The starting design was a 92-residue helical minibinder directed at proline dehydrogenase 2 from Bacillales. Every structure and binding effect described here is a computational prediction, not a measurement.

Target sequence: MNSKIDVDENFKKIIKTHLLKGNYTAIASHDEAMINYTKELVKEHGIASNQFEFQMLFGIREELQRQLVKEGYKSVFMSHMGLIGMVIL

Starting binder: QPFDESAFVRAAMQTENEWVREGIMQAAALTYGALRSGPDDIDEILLDYLAPYPPDERIELLELLIAALRRTGNPKLDRVAERLERQLAAEQ

This is the structural model for those sequences.
Amino acid sequence: MNSKIDVDENFKKIIKTHLLKGNYTAIASHDEAMINYTKELVKEHGIASNQFEFQMLFGIREELQRQLVKEGYKSVFMSHMGLIGMVIL
Amino acid sequence: QPFDESAFVRAAMQTENEWVREGIMQAAALTYGALRSGPDDIDEILLDYLAPYPPDERIELLELLIAALRRTGNPKLDRVAERLERQLAAEQ
Repeated sequence: MNSKIDVDENFKKIIKTHLLKGNYTAIASHDEAMINYTKELVKEHGIASNQFEFQMLFGIREELQRQLVKEGYKSVFMSHMGLIGMVIL
Repeated sequence: QPFDESAFVRAAMQTENEWVREGIMQAAALTYGALRSGPDDIDEILLDYLAPYPPDERIELLELLIAALRRTGNPKLDRVAERLERQLAAEQ
């Protein structure tokens, strides 16, 4: 049994369940696969951009962070000192 | 009603296990979403998220999340921390 696959598949299921219910959903991931899954899910189901956000630790995967901002996603960058930045398209 | 993510980031920085660190941030995001949406089932959401982790990582996640939840000072999150404490005790 591959525990990482089980954890990732469970997180995808949870994200999908909450987004489809219309809950505000925050996706905290530095894993490009989880981010891409979310992008595909919101496109497929017409999820409004104000129903979700990405969250990332400041200073980790900086190029991925910049790409999300460039694409206009709401992205929140965090540190132990508090909220650093948020971009809303 | 700002969500105090600093408690969770602080917890995430206390582990050398990248997987546990990522798990804390994902649990924090689930907590934030639930607080914003209004449901009272935050404890169930977190336990469901934690369930597939292997025992060692799940125990470390529980320990760190409990501390972070209590550090927020939010009474709803104190009750969530209490539920997670019961789960942690049951796993030892």

The binder's second helix lay across the target's strand residues A26, A28 and L57 and also reached its helical F11. The third helix and following loop ran along the target helix carrying V7, N10 and I14, while the first helix sat by the target's M78, S79 and H80. Each trial added mutations to the reference, the best design up to that point.

Trial 1. The binder bearing S6A was predicted to stick about as well as the reference. This first-helix serine only grazed the target's S79, H80 and G82. Alanine still brushed the first two, so the hydroxyl seemed to contribute little.

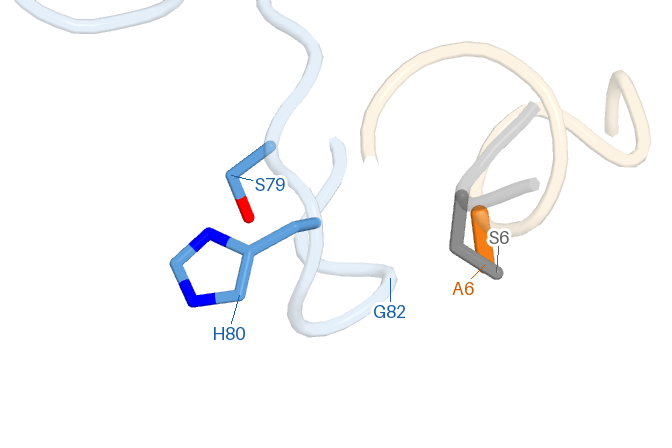
S6A near target S79, H80 and G82, with the old side chain gray, the new one orange and target residues blue. In every panel, a dashed line is a polar contact in that particular model; only those that persist from model to model count as bonds in the text.

Trial 2. For the S37E+Y49T variant, predicted affinity fell sharply. In the second helix, E37 kept the serine's hydrogen bond to the target's Y24 backbone. In the third, Y49 had rested on target F11 and I14, whereas threonine only skimmed N10 and I14. Binder W19 also left target V7. Losing the aromatic ring was a plausible cause, though neither mutation was tested alone.

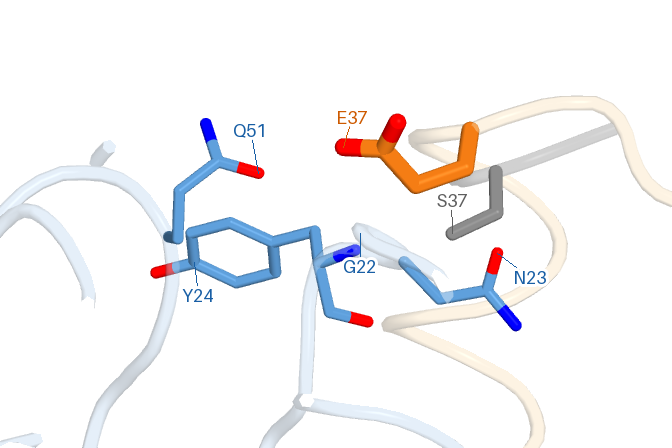
S37E with target G22, N23, Y24 and Q51.

Trial 3. L30M was flagged as probably binding far more loosely than the reference. The second-helix leucine lay against target F11, and methionine reached both F11 and I14. The contacts did not explain the drop, although a flexible chain may fit this spot less well than a branched one.

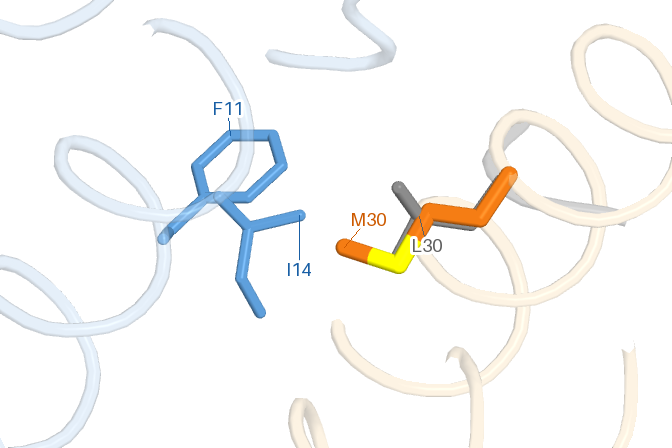
L30M beside target F11 and I14.

Trial 4. M13A vs. the reference came out equivalent in predicted binding. The methionine's light touch on target L57, made from the first helix, disappeared. Binder V9 and M25 also lost contact with L57, and V9 with target S79, suggesting some slack in this region.

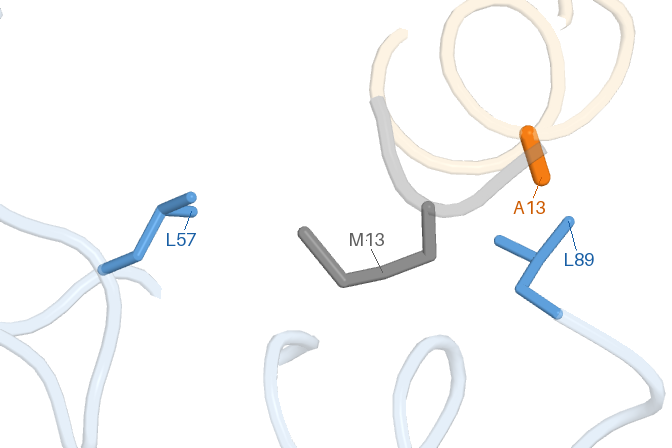
M13A with target L57 and L89.

Trial 5. The binder bearing M25Y+P52L was predicted to stick far worse than the reference. Second-helix M25 had covered target L57 and M78, and loop residue P52 had nestled against target D6, V7 and N10. The variant could not be placed reliably. A hydroxyl in a nonpolar site or the loss of proline's rigidity could have been responsible.

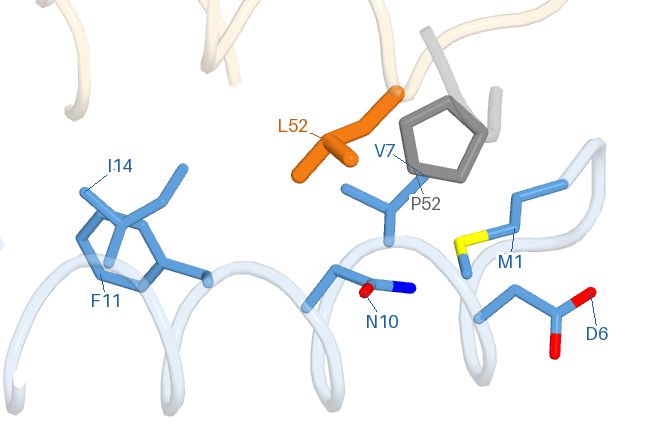
P52L with target M1, D6, V7, N10, F11 and I14.

Trial 6. For the E5Q+M25F variant, predicted affinity rose, and it became the reference. In the binder's opening loop, Q5 kept the glutamate's contact with target M78 and added a hydrogen bond to target Q55, helped perhaps by an amide's ability to donate as well as accept. F25 stayed on target L57 but left M78, and binder Y32 came away from target Y24. The gain could not be assigned to either mutation alone.

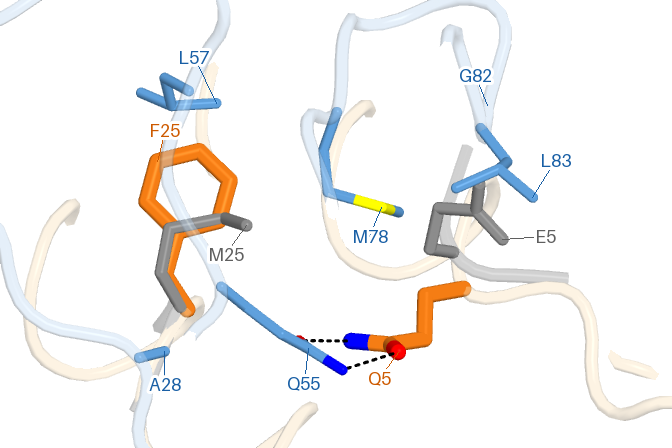
M25F and E5Q with target A28, Q55, L57, M78, G82 and L83.

Trial 7. A29G was flagged as probably tighter than the reference, and was carried forward alongside E5Q+M25F. The alanine had pressed on target A26 and A28, while glycine only grazed those two and Q55. Binder Q26 gave up its contacts with target A28, but binder E22 gained a hydrogen bond to target S29 and packing against S29 and H30. Glycine usually destabilizes a helix, yet removing the methyl may have let this one settle better against the strand.

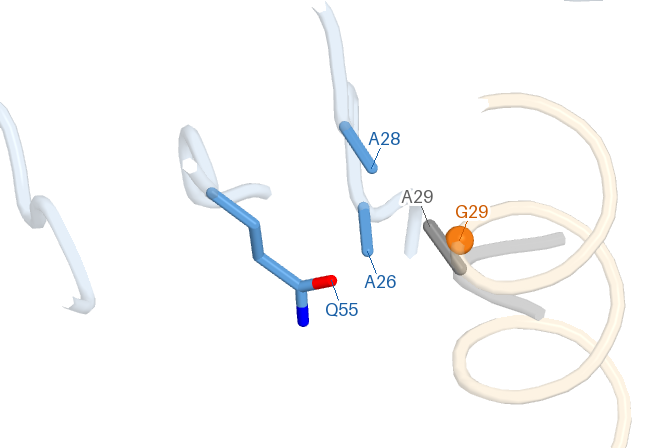
A29G facing target A26, A28 and Q55.

Trial 8. R10K+D48E vs. the reference was equivalent in predicted binding, so neither mutation was kept. In the first helix, K10 still leaned on target H80 but lacked the arginine's hydrogen bond to its backbone. In the third, E48 retained the backbone hydrogen bond with target N10 and added contact with I14. Binder E22 lost its packing on target S29 and H30. Both swaps preserved charge, which may have made them easy to accommodate.

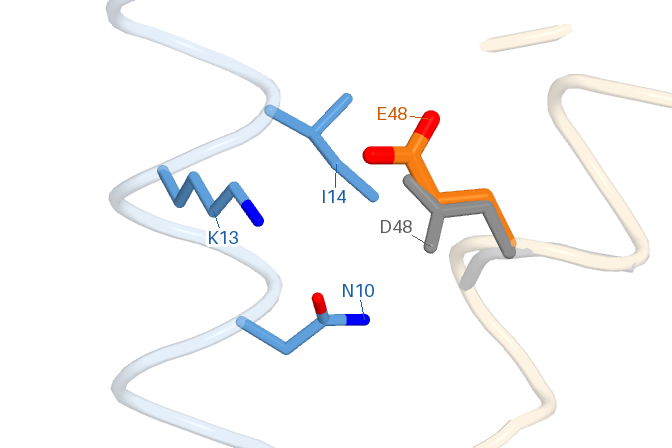
D48E with target N10, K13 and I14.

Trial 9. The binder bearing Q1R+L30F was predicted to stick as well as the reference. The terminal glutamine had skimmed target L83 and M86, whereas arginine formed a salt bridge with target E53 and touched V76. F30 extended the leucine's contacts from target F11 and I14 to I15. The extra contacts brought no net gain. Unless R1 masked a cost, position 30 had room for a ring, so size alone seemed unlikely to explain the methionine result.

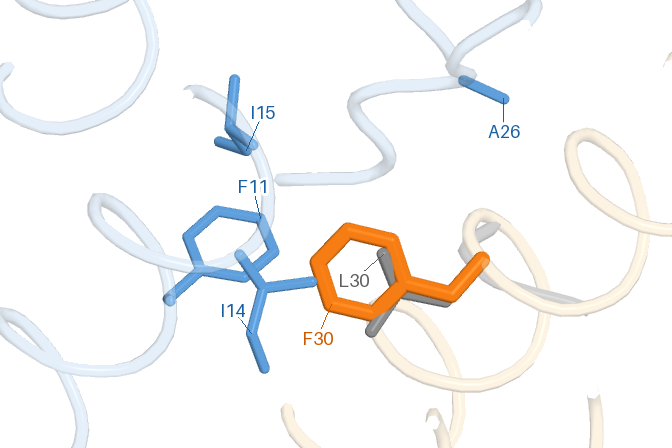
L30F with target F11, I14, I15 and A26.

Trial 10. For the Q26N+Y49K variant, predicted affinity dropped steeply. The shorter N26, in the second helix, still met target F11 but lost the glutamine's hydrogen bond to target S29. K49 touched target I14 without covering F11 as tyrosine had. The binder shifted, its W19 leaving target S3 and V7 and its R36 losing a hydrogen bond to target Y24. Either the shorter amide or a charge on the hydrophobic patch could have been the cause.

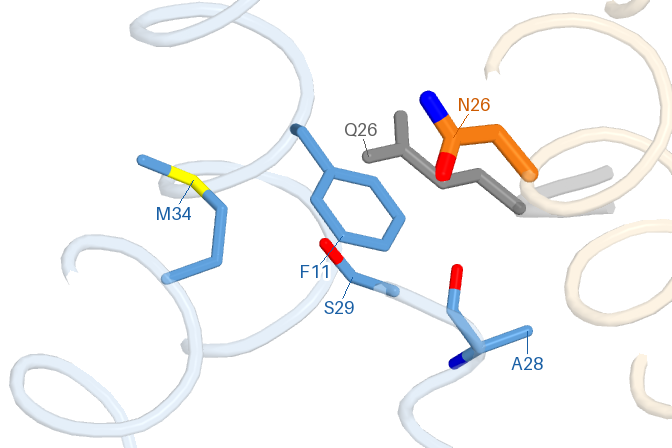
Q26N with target F11, A28, S29 and M34.

Trial 11. V9T was flagged as probably indistinguishable from the reference in binding. The first-helix valine touched target L57, S79 and H80, and the similarly shaped but more polar threonine kept only H80. The other two contacts appeared dispensable.

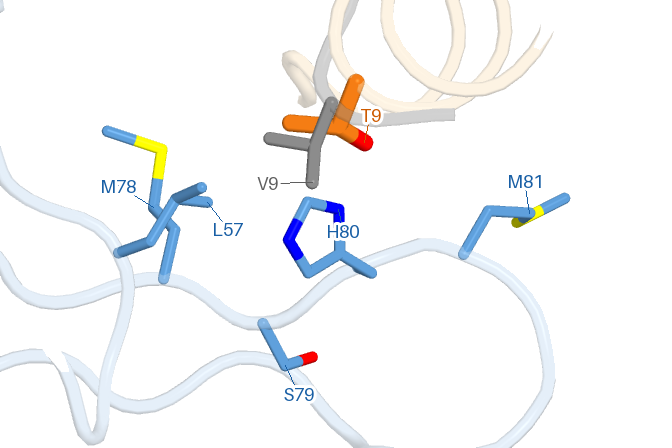
V9T with target L57, M78, S79, H80 and M81.

Trial 12. G33A vs. the reference was a tie in predicted binding. Glycine had lain lightly against target Y24 and A26, and alanine rested on target T25. One helical turn from position 29, a methyl apparently fitted without adding much.

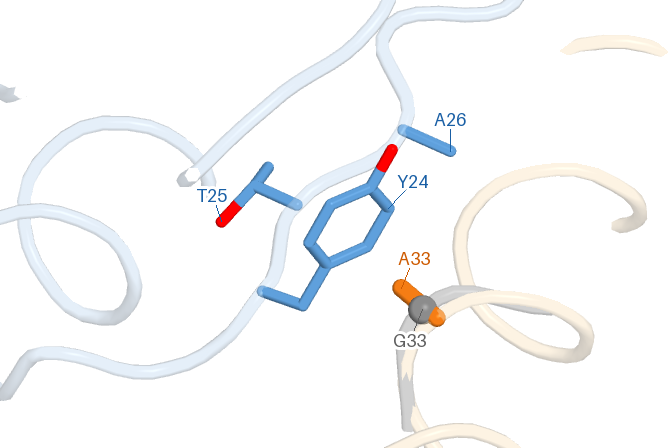
G33A beside target Y24, T25 and A26.

Trial 13. The binder bearing R10K alone was predicted to stick as well as the reference. Arginine had packed against target H80 and hydrogen-bonded to its backbone, while lysine made no lasting contact this time. As in trial 8, that bond seemed optional.

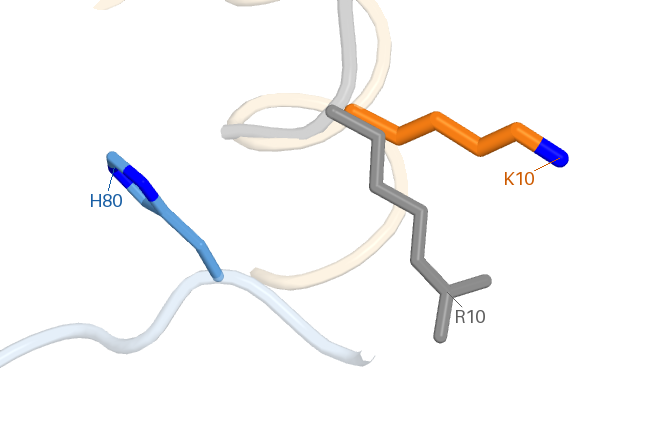
R10K near target H80.

Trial 14. For the Y49N+P52K variant, predicted affinity fell far below the reference. The tyrosine on target F11 and I14 and the proline on target D6, V7 and N10 both gave way to polar residues, and no reliable binding arrangement emerged. This suggested that the target helix needed nonpolar cover, without showing which loss mattered more.

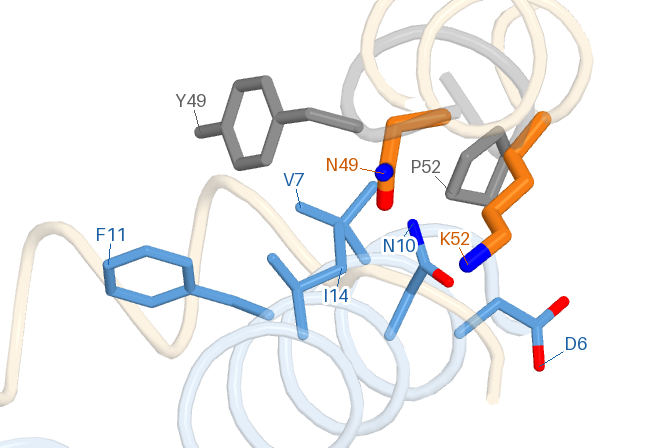
Y49N and P52K laid onto the earlier design's pose, with target D6, V7, N10, F11 and I14.

Trial 15. S37T was flagged as probably binding on a par with the reference. Threonine rested on target N23 and Y24 but lacked the serine's hydrogen bond to the Y24 backbone. The added packing may have compensated, or the bond may have mattered little.

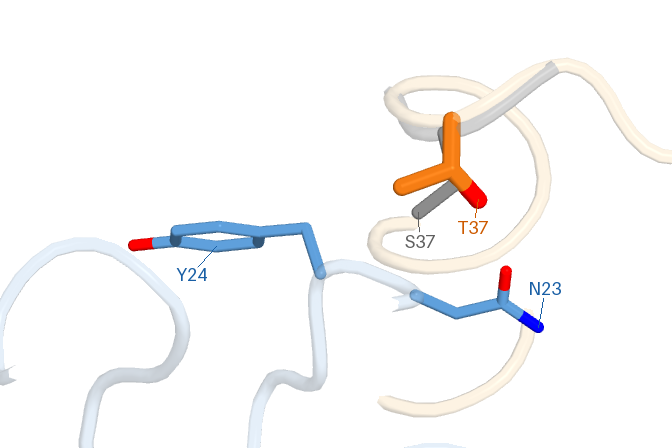
S37T with target N23 and Y24.

Trial 16. E22R+G29S vs. the reference was weaker in predicted binding. Second-helix E22 had hydrogen-bonded to target S29 and H30, and arginine traded these for a salt bridge with target D8. The new serine bonded to the backbone of target A26 and A28, and binder Q26 regained A28, but binder V9 left target L57 and W19 left target S3 and V7. Losing the glutamate's bonds or refilling the space at position 29 could each have outweighed the new contacts.

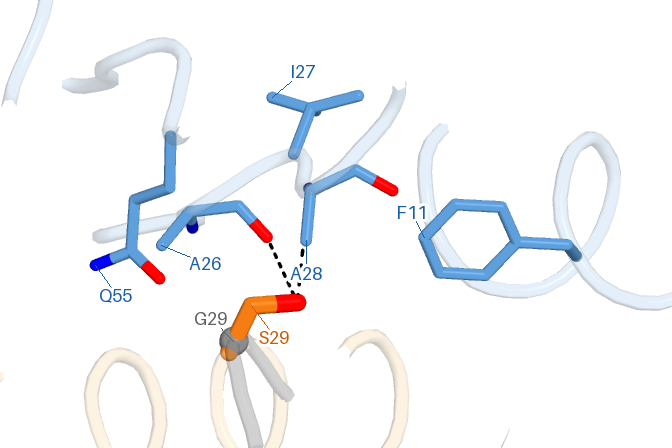
G29S with target F11, A26, I27, A28 and Q55.

Trial 17. The binder bearing W19R was predicted to stick as well as the reference. The second-helix tryptophan had spread over target S3, K4 and V7, and arginine replaced this with a hydrogen bond to S3. This fairly polar end of the target helix seemed not to require a ring.

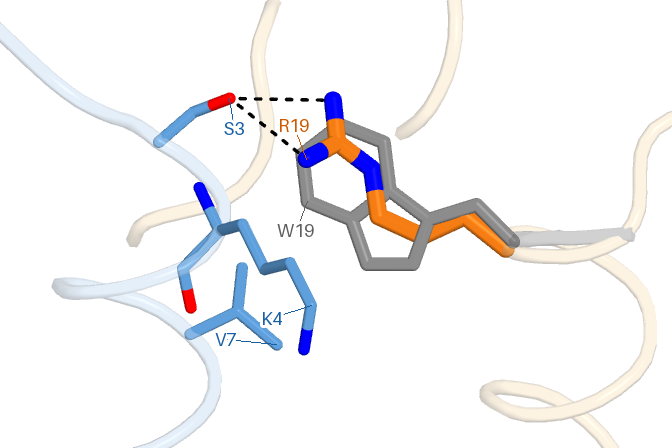
W19R with target S3, K4 and V7.

Trial 18. For the F25A variant, predicted affinity stayed level. Phenylalanine had rested on target H30 and L57, while alanine only brushed these, A28 and M78. Binder V9 picked up target M78 and binder R21 picked up L57, possibly compensating, though binder E22 lost its packing on target S29. The ring therefore looked unnecessary in this background.

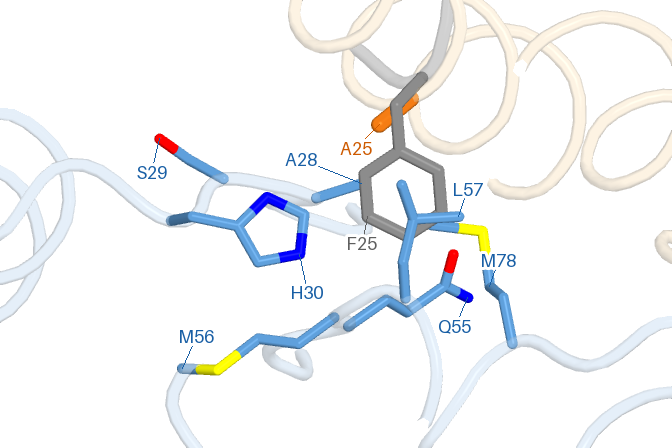
F25A with target A28, S29, H30, Q55, M56, L57 and M78.

The best design overall was that of trial 7, carrying E5Q+M25F+A29G. It was predicted to bind far better than the start, with a confidently modelled interface.

Final binder: QPFDQSAFVRAAMQTENEWVREGIFQAAGLTYGALRSGPDDIDEILLDYLAPYPPDERIELLELLIAALRRTGNPKLDRVAERLERQLAAEQ

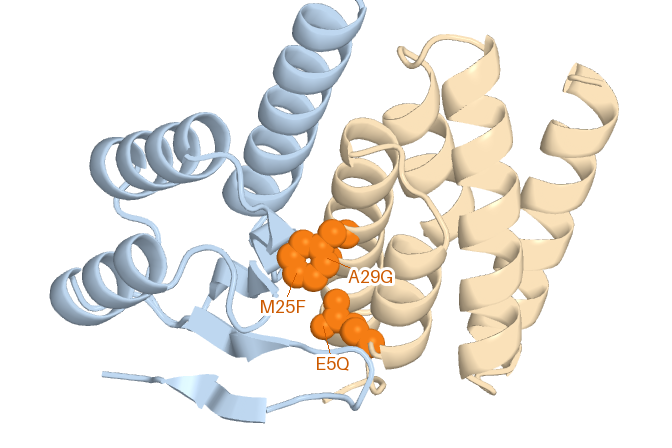
The whole final complex, with the target pale blue, the binder pale orange and side chains that differ from the start as orange spheres.

The predictions favored nonpolar cover for the target helix around V7, F11 and I14, supplied by binder L30, Y49 and P52. Every variant replacing Y49 or P52 fared far worse, though each carried a second mutation, so keeping the aromatic ring and the proline was the safer choice. At position 30, leucine suited the site, phenylalanine was tolerated alongside Q1R, and methionine was one to avoid.

Against the target's A26 and A28, the predictions favored glycine at binder position 29, with E22 and Q26 hydrogen-bonding to the nearby target S29 and, for E22, H30. Variants that reversed the charge at 22 or shortened the amide at 26 lost ground, again in pairs. Glutamine at binder position 5, reaching target Q55, was favored together with F25, although alanine later served equally well at 25. Binder positions 6, 9, 10, 13, 19, 33 and 37 accepted the single substitutions tried, and added contacts alone were no reliable guide to stronger predicted binding.